The target is an RES family NAD+ phosphorylase from an Omnitrophica bacterium.

Target sequence: MASTVETELTVFRIGAARYITDIRGTGAKLTGGRWNDKGRTVVYTSQSIALACLEVLVHYGQRALSSKFRKLSVTLPKGASLKEVRVNSLSKGWSAFPESRECREIGNAWLDLGRYCVLKVPSVVVPEEHNYLLNPDHPEFKRARFGKLKKMSFDPRLYQK

Starting minibinder: QRARIRILYEPAKEEIAGMEEQLEILRRDRNGNDNIDEIIPQLEEALAEIREDLERLARRMRR

The predicted pose of the binder on its target:
């Protein structure tokens, strides 16, 4: 449940450059998300570029295919504090739409406690895989490093109708 | 052909404006993270690329 990162943790964002470079988590603050109420700053990332790609495609649909999206990696050093939410600790309806209050309450509690820099959560898109929520107000986030802001290229077969 | 170019033009203008705003935010407030120096020049480079694309589109629309 609680742990630390045993090696560096590298996680990924895909989206418009202006949004994925938002290290203050203001996008999540404005809209809320599955794991945070409006008013709470969170940086959402995925365990892999492939998962980030799927998350973007699910969220934006075909708009993602015509957008000038980029990829950004975020790296936290060894020893960063992490709390894991395991799928078997969630109610069976946790992945339902509309989004469950349970997930928002868990994320809000994680932010209120302020102890862990990272909340590792199951992905609704691929439940065996994880998204990593980063608390931008946590002291350990101040040591985060950022990779190159690379162009995202979608396979042209995704454009076919 | 001009209609297709105009469809690309307006979103690029909006992206430029959004990136300019994000650069100002990052320059004003690094959230205590000095490693933001790794992002700012890359966002500047990305902005320059989109501005160049927009200028190219504008020239094609005028011709």
């Amino acid at each position: 449940m609680a742990s630390t990162v045993e090696t560096e943790l590298t996680v990924f964002r895909i989206g418009a450059a202006r949004y994925i470079t938002d290290i203050r988590g203001t996008g999540a603050k404005l809209t809320g998300g599955r794991w945070n109420d409006k008013g709470r700053t969170v940086v959402y990332t995925s365990q892999s570029i492939a998962l980030a790609c799927l998350e973007v495609l699910v969220h934006y649909g075909q708009r993602a295919l015509s957008s000038k999206f980029r990829k950004l990696s975020v790296t936290l050093p060894k020893g960063a504090s992490l709390k894991e939410v395991r799928v078997n600790s969630l109610s069976k309806g946790w992945s339902a739409f509309p989004e469950s209050r349970e997930c928002r309450e868990i994320g809000n509690a994680w932010l209120d406690l302020g102890r862990y820099c990272v909340l590792k959560v199951p992905s609704v898109v691929v439940p065996e895989e994880h998204n990593y929520l980063l608390n931008p107000d946590h002291p350990e986030f101040k040591r985060a490093r950022f990779g190159k802001l690379k162009k995202m290229s979608f396979d042209p077969r995704l454009y076919q109708k | 052909q001009r209609a297709r170019i105009r469809i690309l033009y307006e979103p690029a203008k909006e992206e430029i404006a959004g990136m300019e705003e994000q650069l100002e935010i990052l320059r004003r407030d690094r959230n205590g993270n000095d490693n933001i120096d790794e992002i700012i020049p890359q966002l500047e480079e990305a902005l320059a690329e989109i501005r160049e694309d927009l200028e190219r589109l504008a020239r094609r629309m005028r011709r």

None of these binders was made or tested; all structures and binding effects are predictions.

Trial 1. The parent sequence, meaning the best design so far, is initially the starting binder. Its loop residue G32 grazes target K142, while on helix 2, N35 hydrogen-bonds to target A144's backbone, L43 packs against target A17 and T21, and E49 pairs with target R70 and K151. How is G32D/N35L/L43N/E49Y predicted to bind compared with the parent?

Result: Far more weakly, with no reliable pose. Losing a hydrogen-bonding amide, a hydrophobic contact and a charge together may explain it.

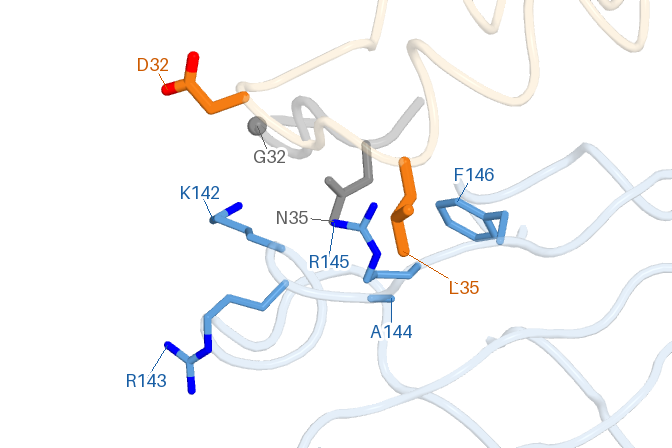
N35L and G32D overlaid on the parent's pose near target K142–F146, with old side chains gray, new ones orange and target residues blue. Each close-up shows one of several predicted models, with close polar atoms joined by dashes; the discussion ignores those that don't recur across predictions.

Trial 2. Binder N33 and N35 hydrogen-bond to the backbone of the target's F141–A144 stretch, and A46 rests against target R70. Describe the change in predicted affinity from N33D/N35P/A46V.

Result: It falls sharply, and no convincing pose emerges. Neither aspartate nor proline can replace asparagine as a hydrogen-bond donor, which may contribute.

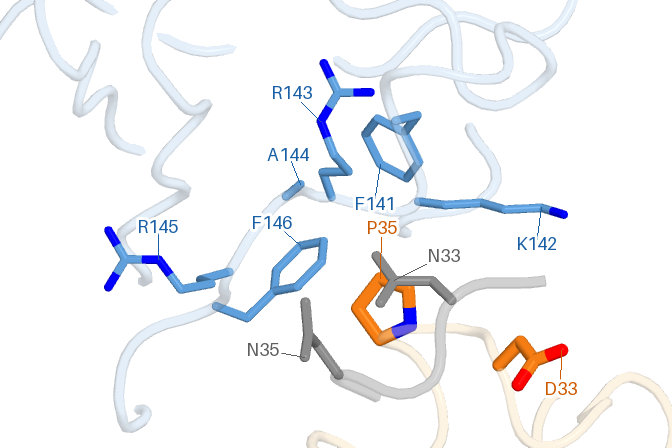
N35P and N33D beside target F141–F146.

Trial 3. On helix 1, L26 brushes target T21 and I23; on helix 2, I39 packs against target T21 and F146. Is L26Y/I39L predicted to be a stronger or weaker binder?

Result: A weaker one. Y26 hydrogen-bonds to the backbone of target T21 and I23, and L39 adds target I23 and L72, but binder Q22 loses its hold on T21. The contacts do not clearly explain the decline.

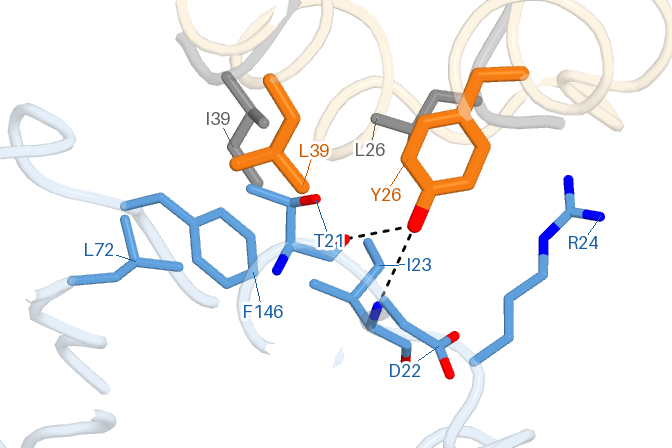
I39L and L26Y near target T21–R24, L72 and F146.

Trial 4. Binder E15 pairs with target R18, Q22 and Q42 hydrogen-bond to target backbone, and L43 covers target A17 and T21. Is E15N/Q22V/Q42E/L43V expected to hold the target more firmly?

Result: No, much less firmly, with no dependable pose. Both helices lose polar groups suited to their partners, a plausible cause.

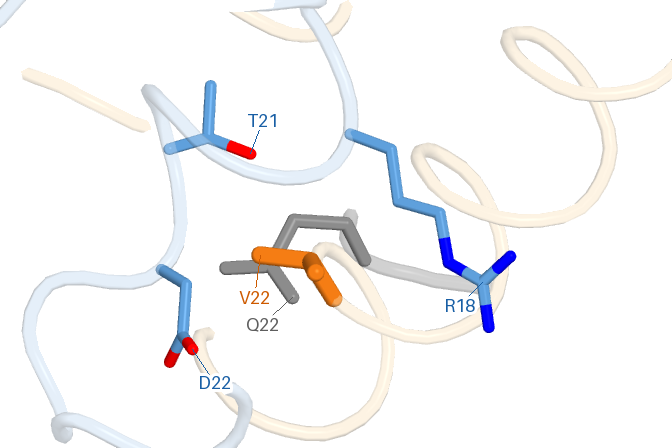
Q22V near target R18, T21 and D22.

Trial 5. Binder E14 skims target R18, N31 hydrogen-bonds to target R24 and P136, and N35 and Q42 bind the backbone of the target's A144–L149 stretch. Would you expect E14D/N31P/N35P/Q42R to destabilise the complex?

Result: Yes, severe destabilisation is predicted, and the pose is uncertain. Two prolines remove hydrogen-bonding groups and may distort the loop leading into helix 2.

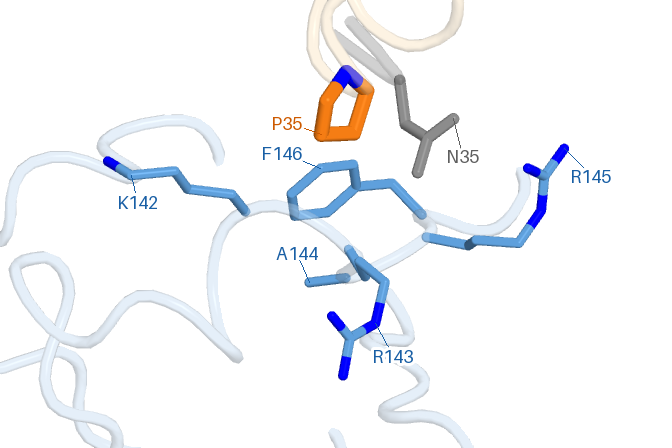
N35P overlaid on the parent's pose beside target K142–F146.

Trial 6. Binder M19 lightly meets target A17 and R18, I36 touches target I23, E38 pairs with target R145, and A46 meets target R70. How does M19V/I36F/E38H/A46S bind in the model?

Result: Far more weakly than the parent, without a credible pose. Phenylalanine might crowd target I23, but no single cause can be identified.

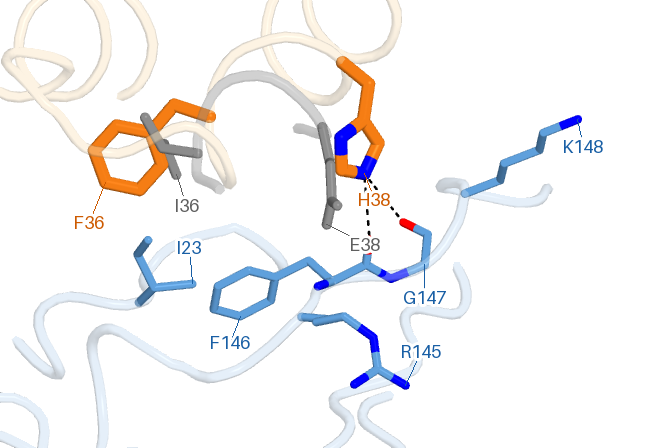
E38H and I36F near target I23 and R145–K148.

Trial 7. Binder N35 lies along target A144–F146, and I39 sits against target T21 and F146. What does N35W/I39E do to predicted affinity?

Result: It drops steeply, leaving no trustworthy pose. Glutamate probably suits this hydrophobic patch poorly, and tryptophan may be too bulky.

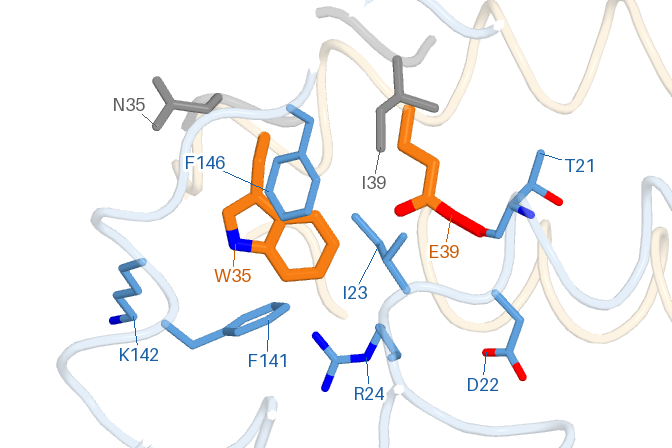
N35W and I39E near target T21–R24, F141, K142 and F146.

Trial 8. Binder L26 grazes target T21 and I23, and I39 touches target T21 and F146. N33 binds target backbone at F141, K142 and A144, and Q42 does so at G147 and L149. Is L26Y/N33D/I39L/Q42N a stronger or weaker predicted binder?

Result: A stronger one, and it becomes the parent sequence. Y26 and L39 behave much as in trial 3, N42 keeps both backbone bonds, and D33 has no stable partner. The difference from trial 3 therefore comes from N33D, Q42N or both, though the contacts do not show why.

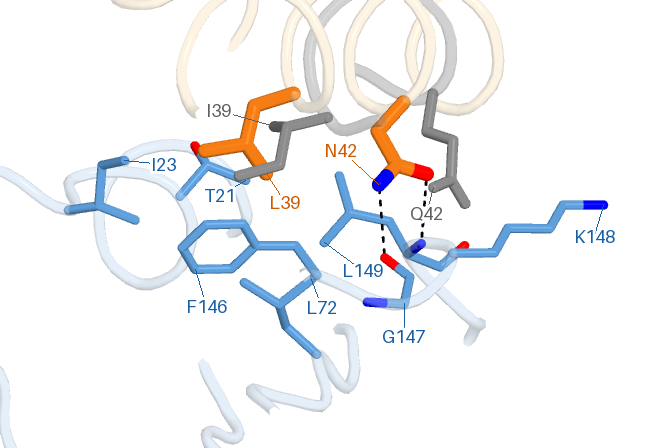
Q42N and I39L near target T21, I23, L72 and F146–L149.

Trial 9. Binder Q22 now packs against target R18, and E38 against target F146, whose backbone it also binds. Does Q22R/E38Q leave the modelled target more firmly bound?

Result: Yes, more firmly, and both substitutions are kept. R22 binds target R18's backbone and reaches target D22, while Q38 adds a backbone bond to target A144 and packing against R145. Both can donate hydrogen bonds to exposed carbonyls, which may help.

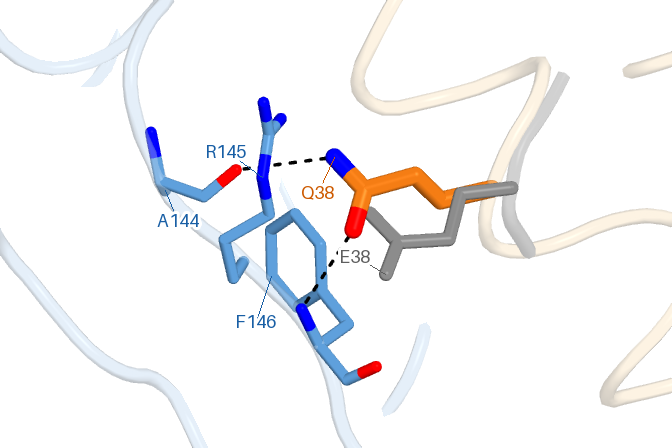
E38Q beside target A144–F146.

Trial 10. Binder N35 and N42 hydrogen-bond to the backbone of target F141 and G147 respectively, and D53 pairs with target K151. Would you expect N35P/N42R/D53E to destabilise the complex?

Result: Yes, it is predicted to be less stable. R42 adds contacts and E53 switches to target K68, but P35 forfeits the F141 bond, perhaps outweighing the gains.

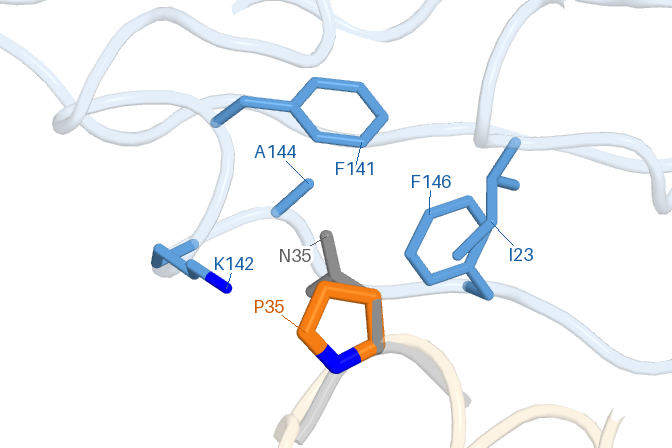
N35P near target I23, F141, K142, A144 and F146.

Trial 11. Binder L39 nestles among target T21, I23, L72 and F146, while N42 binds target G147's backbone. How is L39Q/N42M predicted to bind?

Result: Much more weakly than the parent. Q39 loses target T21 and L72, and M42 packs widely but gives up the backbone bond. Polar and nonpolar side chains seem to have landed in each other's places.

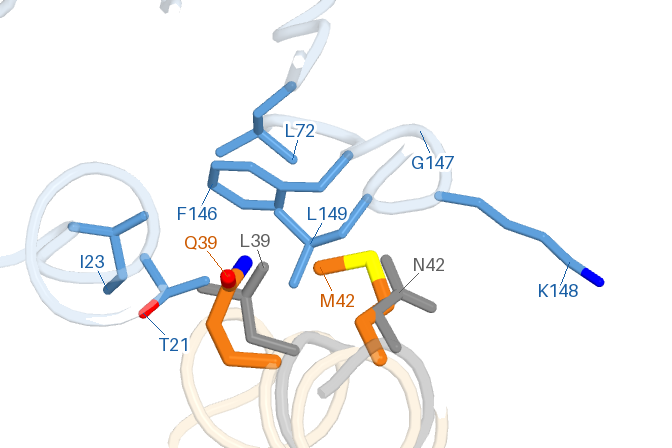
N42M and L39Q near target T21, I23, L72 and F146–L149.

Trial 12. Binder A12 just reaches target K68, and A46 lies against target R70 and L149. Describe the change in predicted affinity from A12T/A46V.

Result: It falls greatly. T12 packs against target K68 and V46 keeps alanine's partners, but binder E15, M19 and R22 lose contacts. The larger, branched side chains may nudge the helices out of position.

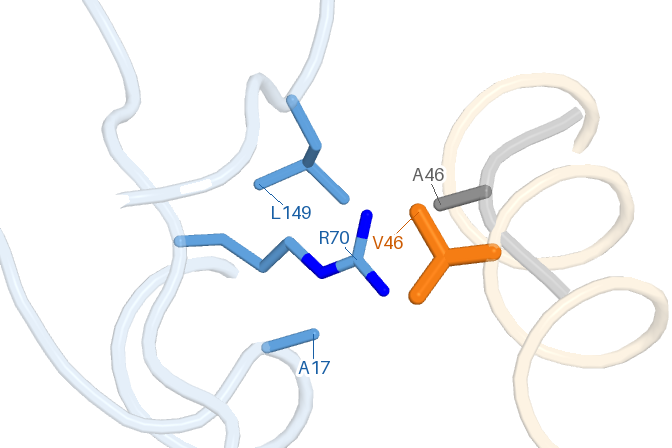
A46V near target A17, R70 and L149.

Trial 13. Binder R22 engages target R18 and D22, D37 has no regular partner, A46 touches target R70 and L149, and D53 pairs with target K151. Is R22M/D37E/A46V/D53E predicted to be stronger or weaker?

Result: Weaker. M22 retains only target D22, E37 stays unengaged, V46 keeps the same neighbours and E53 turns to target K68. The lost backbone bond to R18 or crowding by valine could be responsible.

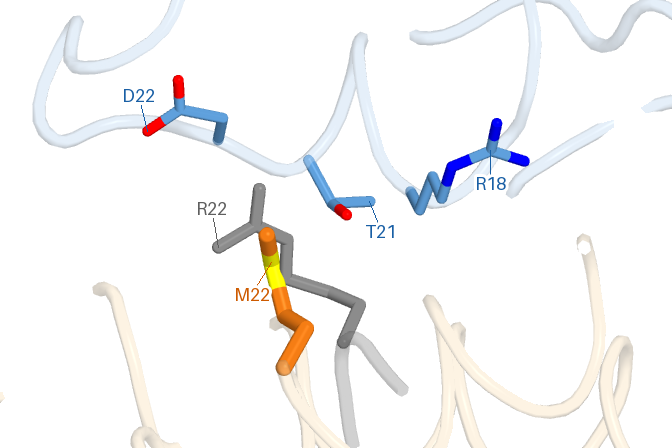
R22M near target R18, T21 and D22.

Trial 14. Binder L8 and P11 skim target K68, with P11 also near target S66, and I50 packs against K68. Is L8Q/P11T/I50D expected to hold the target more firmly?

Result: Yes, more firmly, and all three substitutions carry forward. Q8 makes no lasting contact, T11 meets target S67, and D50 forms salt bridges with target K68 and R70. Charge matching is a likely contributor, though removing proline may also steady helix 1.

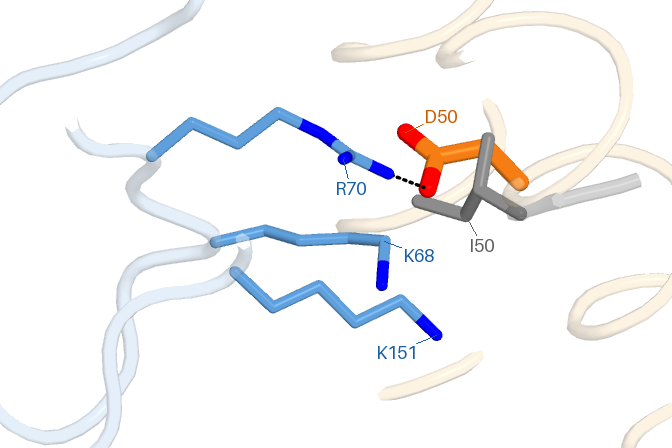
I50D near target K68, R70 and K151.

Trial 15. Binder D34 has no consistent contact, N42 binds target G147's backbone, and A46 sits against target R70 and L149, its backbone bonded to R70. Would you expect D34N/N42R/A46V to destabilise the complex?

Result: Yes, the model suggests so. N34 grazes target K142 and A144, and R42 spreads over target F146–L149, but V46 loses the R70 bond. Valine may again be too large, and arginine may be unwelcome beside target K148.

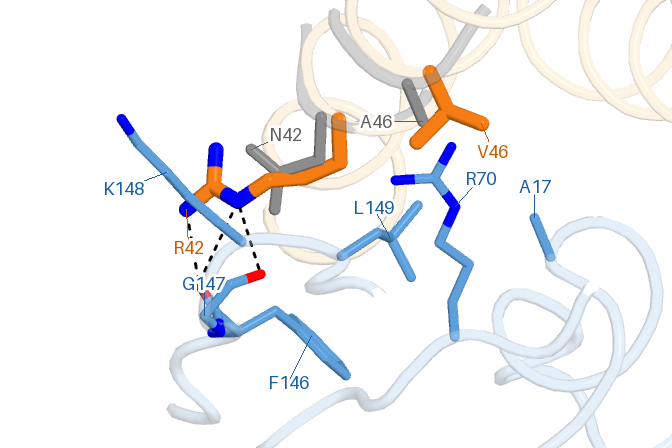
N42R and A46V near target A17, R70 and F146–L149.

Trial 16. Binder M19 touches target A17, Y26 and Q38 hydrogen-bond to target backbone, and L43 packs against target T21 and L149. How is M19Y/Y26W/Q38W/L43N predicted to bind?

Result: Far more weakly than the parent, with no settled pose. Added bulk, the missing tyrosine hydroxyl and a polar residue at 43 could all contribute.

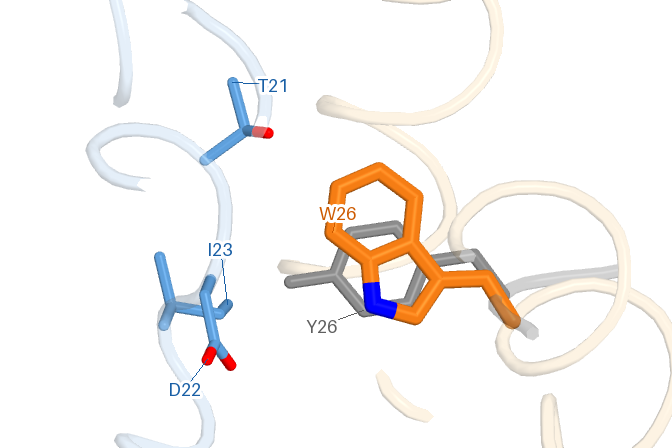
Y26W near target T21–I23.

Trial 17. Binder N35 binds target F141's backbone, Q38 lies along target A144–F146, and D50 pairs with target K68 and R70. What happens to predicted affinity with N35D/Q38N/D50P?

Result: It falls sharply. D35 trades its backbone bond for a salt bridge with target R24, and N38 keeps its hydrogen bonds but loses packing. P50 abandons both salt bridges and may kink helix 2, plausibly a major cost.

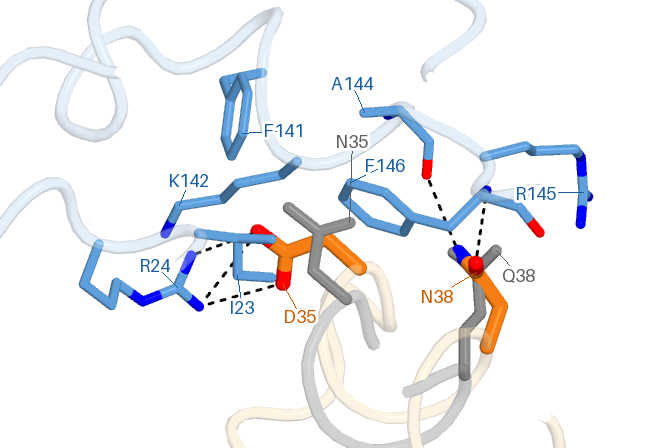
N35D and Q38N near target I23, R24 and F141–F146.

The best design comes from trial 14 and carries L8Q/P11T/Q22R/L26Y/N33D/E38Q/I39L/Q42N/I50D. It has a confidently modelled interface and is predicted to bind far better than the starting binder.

Final sequence: QRARIRIQYETAKEEIAGMEERLEIYRRDRNGDDNIDQLIPNLEEALAEDREDLERLARRMRR

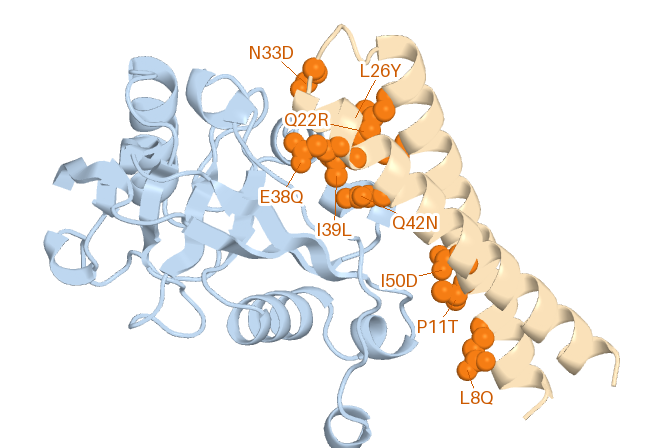
The final complex, with the target pale blue, the binder pale orange and substituted side chains as orange spheres.

The predictions favor hydrogen bonds to exposed target backbone: amides at binder positions 35, 38 and 42 along target F141–G147, and R22 and Y26 along target R18–I23. Between these edges, they favor hydrophobic residues at binder 39 and 43 against target T21, I23, F146 and L149, and a small alanine at 46. Acidic binder residues at 15, 45, 49, 50 and 53 complement target R18, K68, R70, K148 and K151.

They disfavor polar residues at binder 39 or 43, replacing N35, arginine at 42, valine at 46 and new prolines. Since substitutions were always tried in groups, these preferences are inferred from combinations.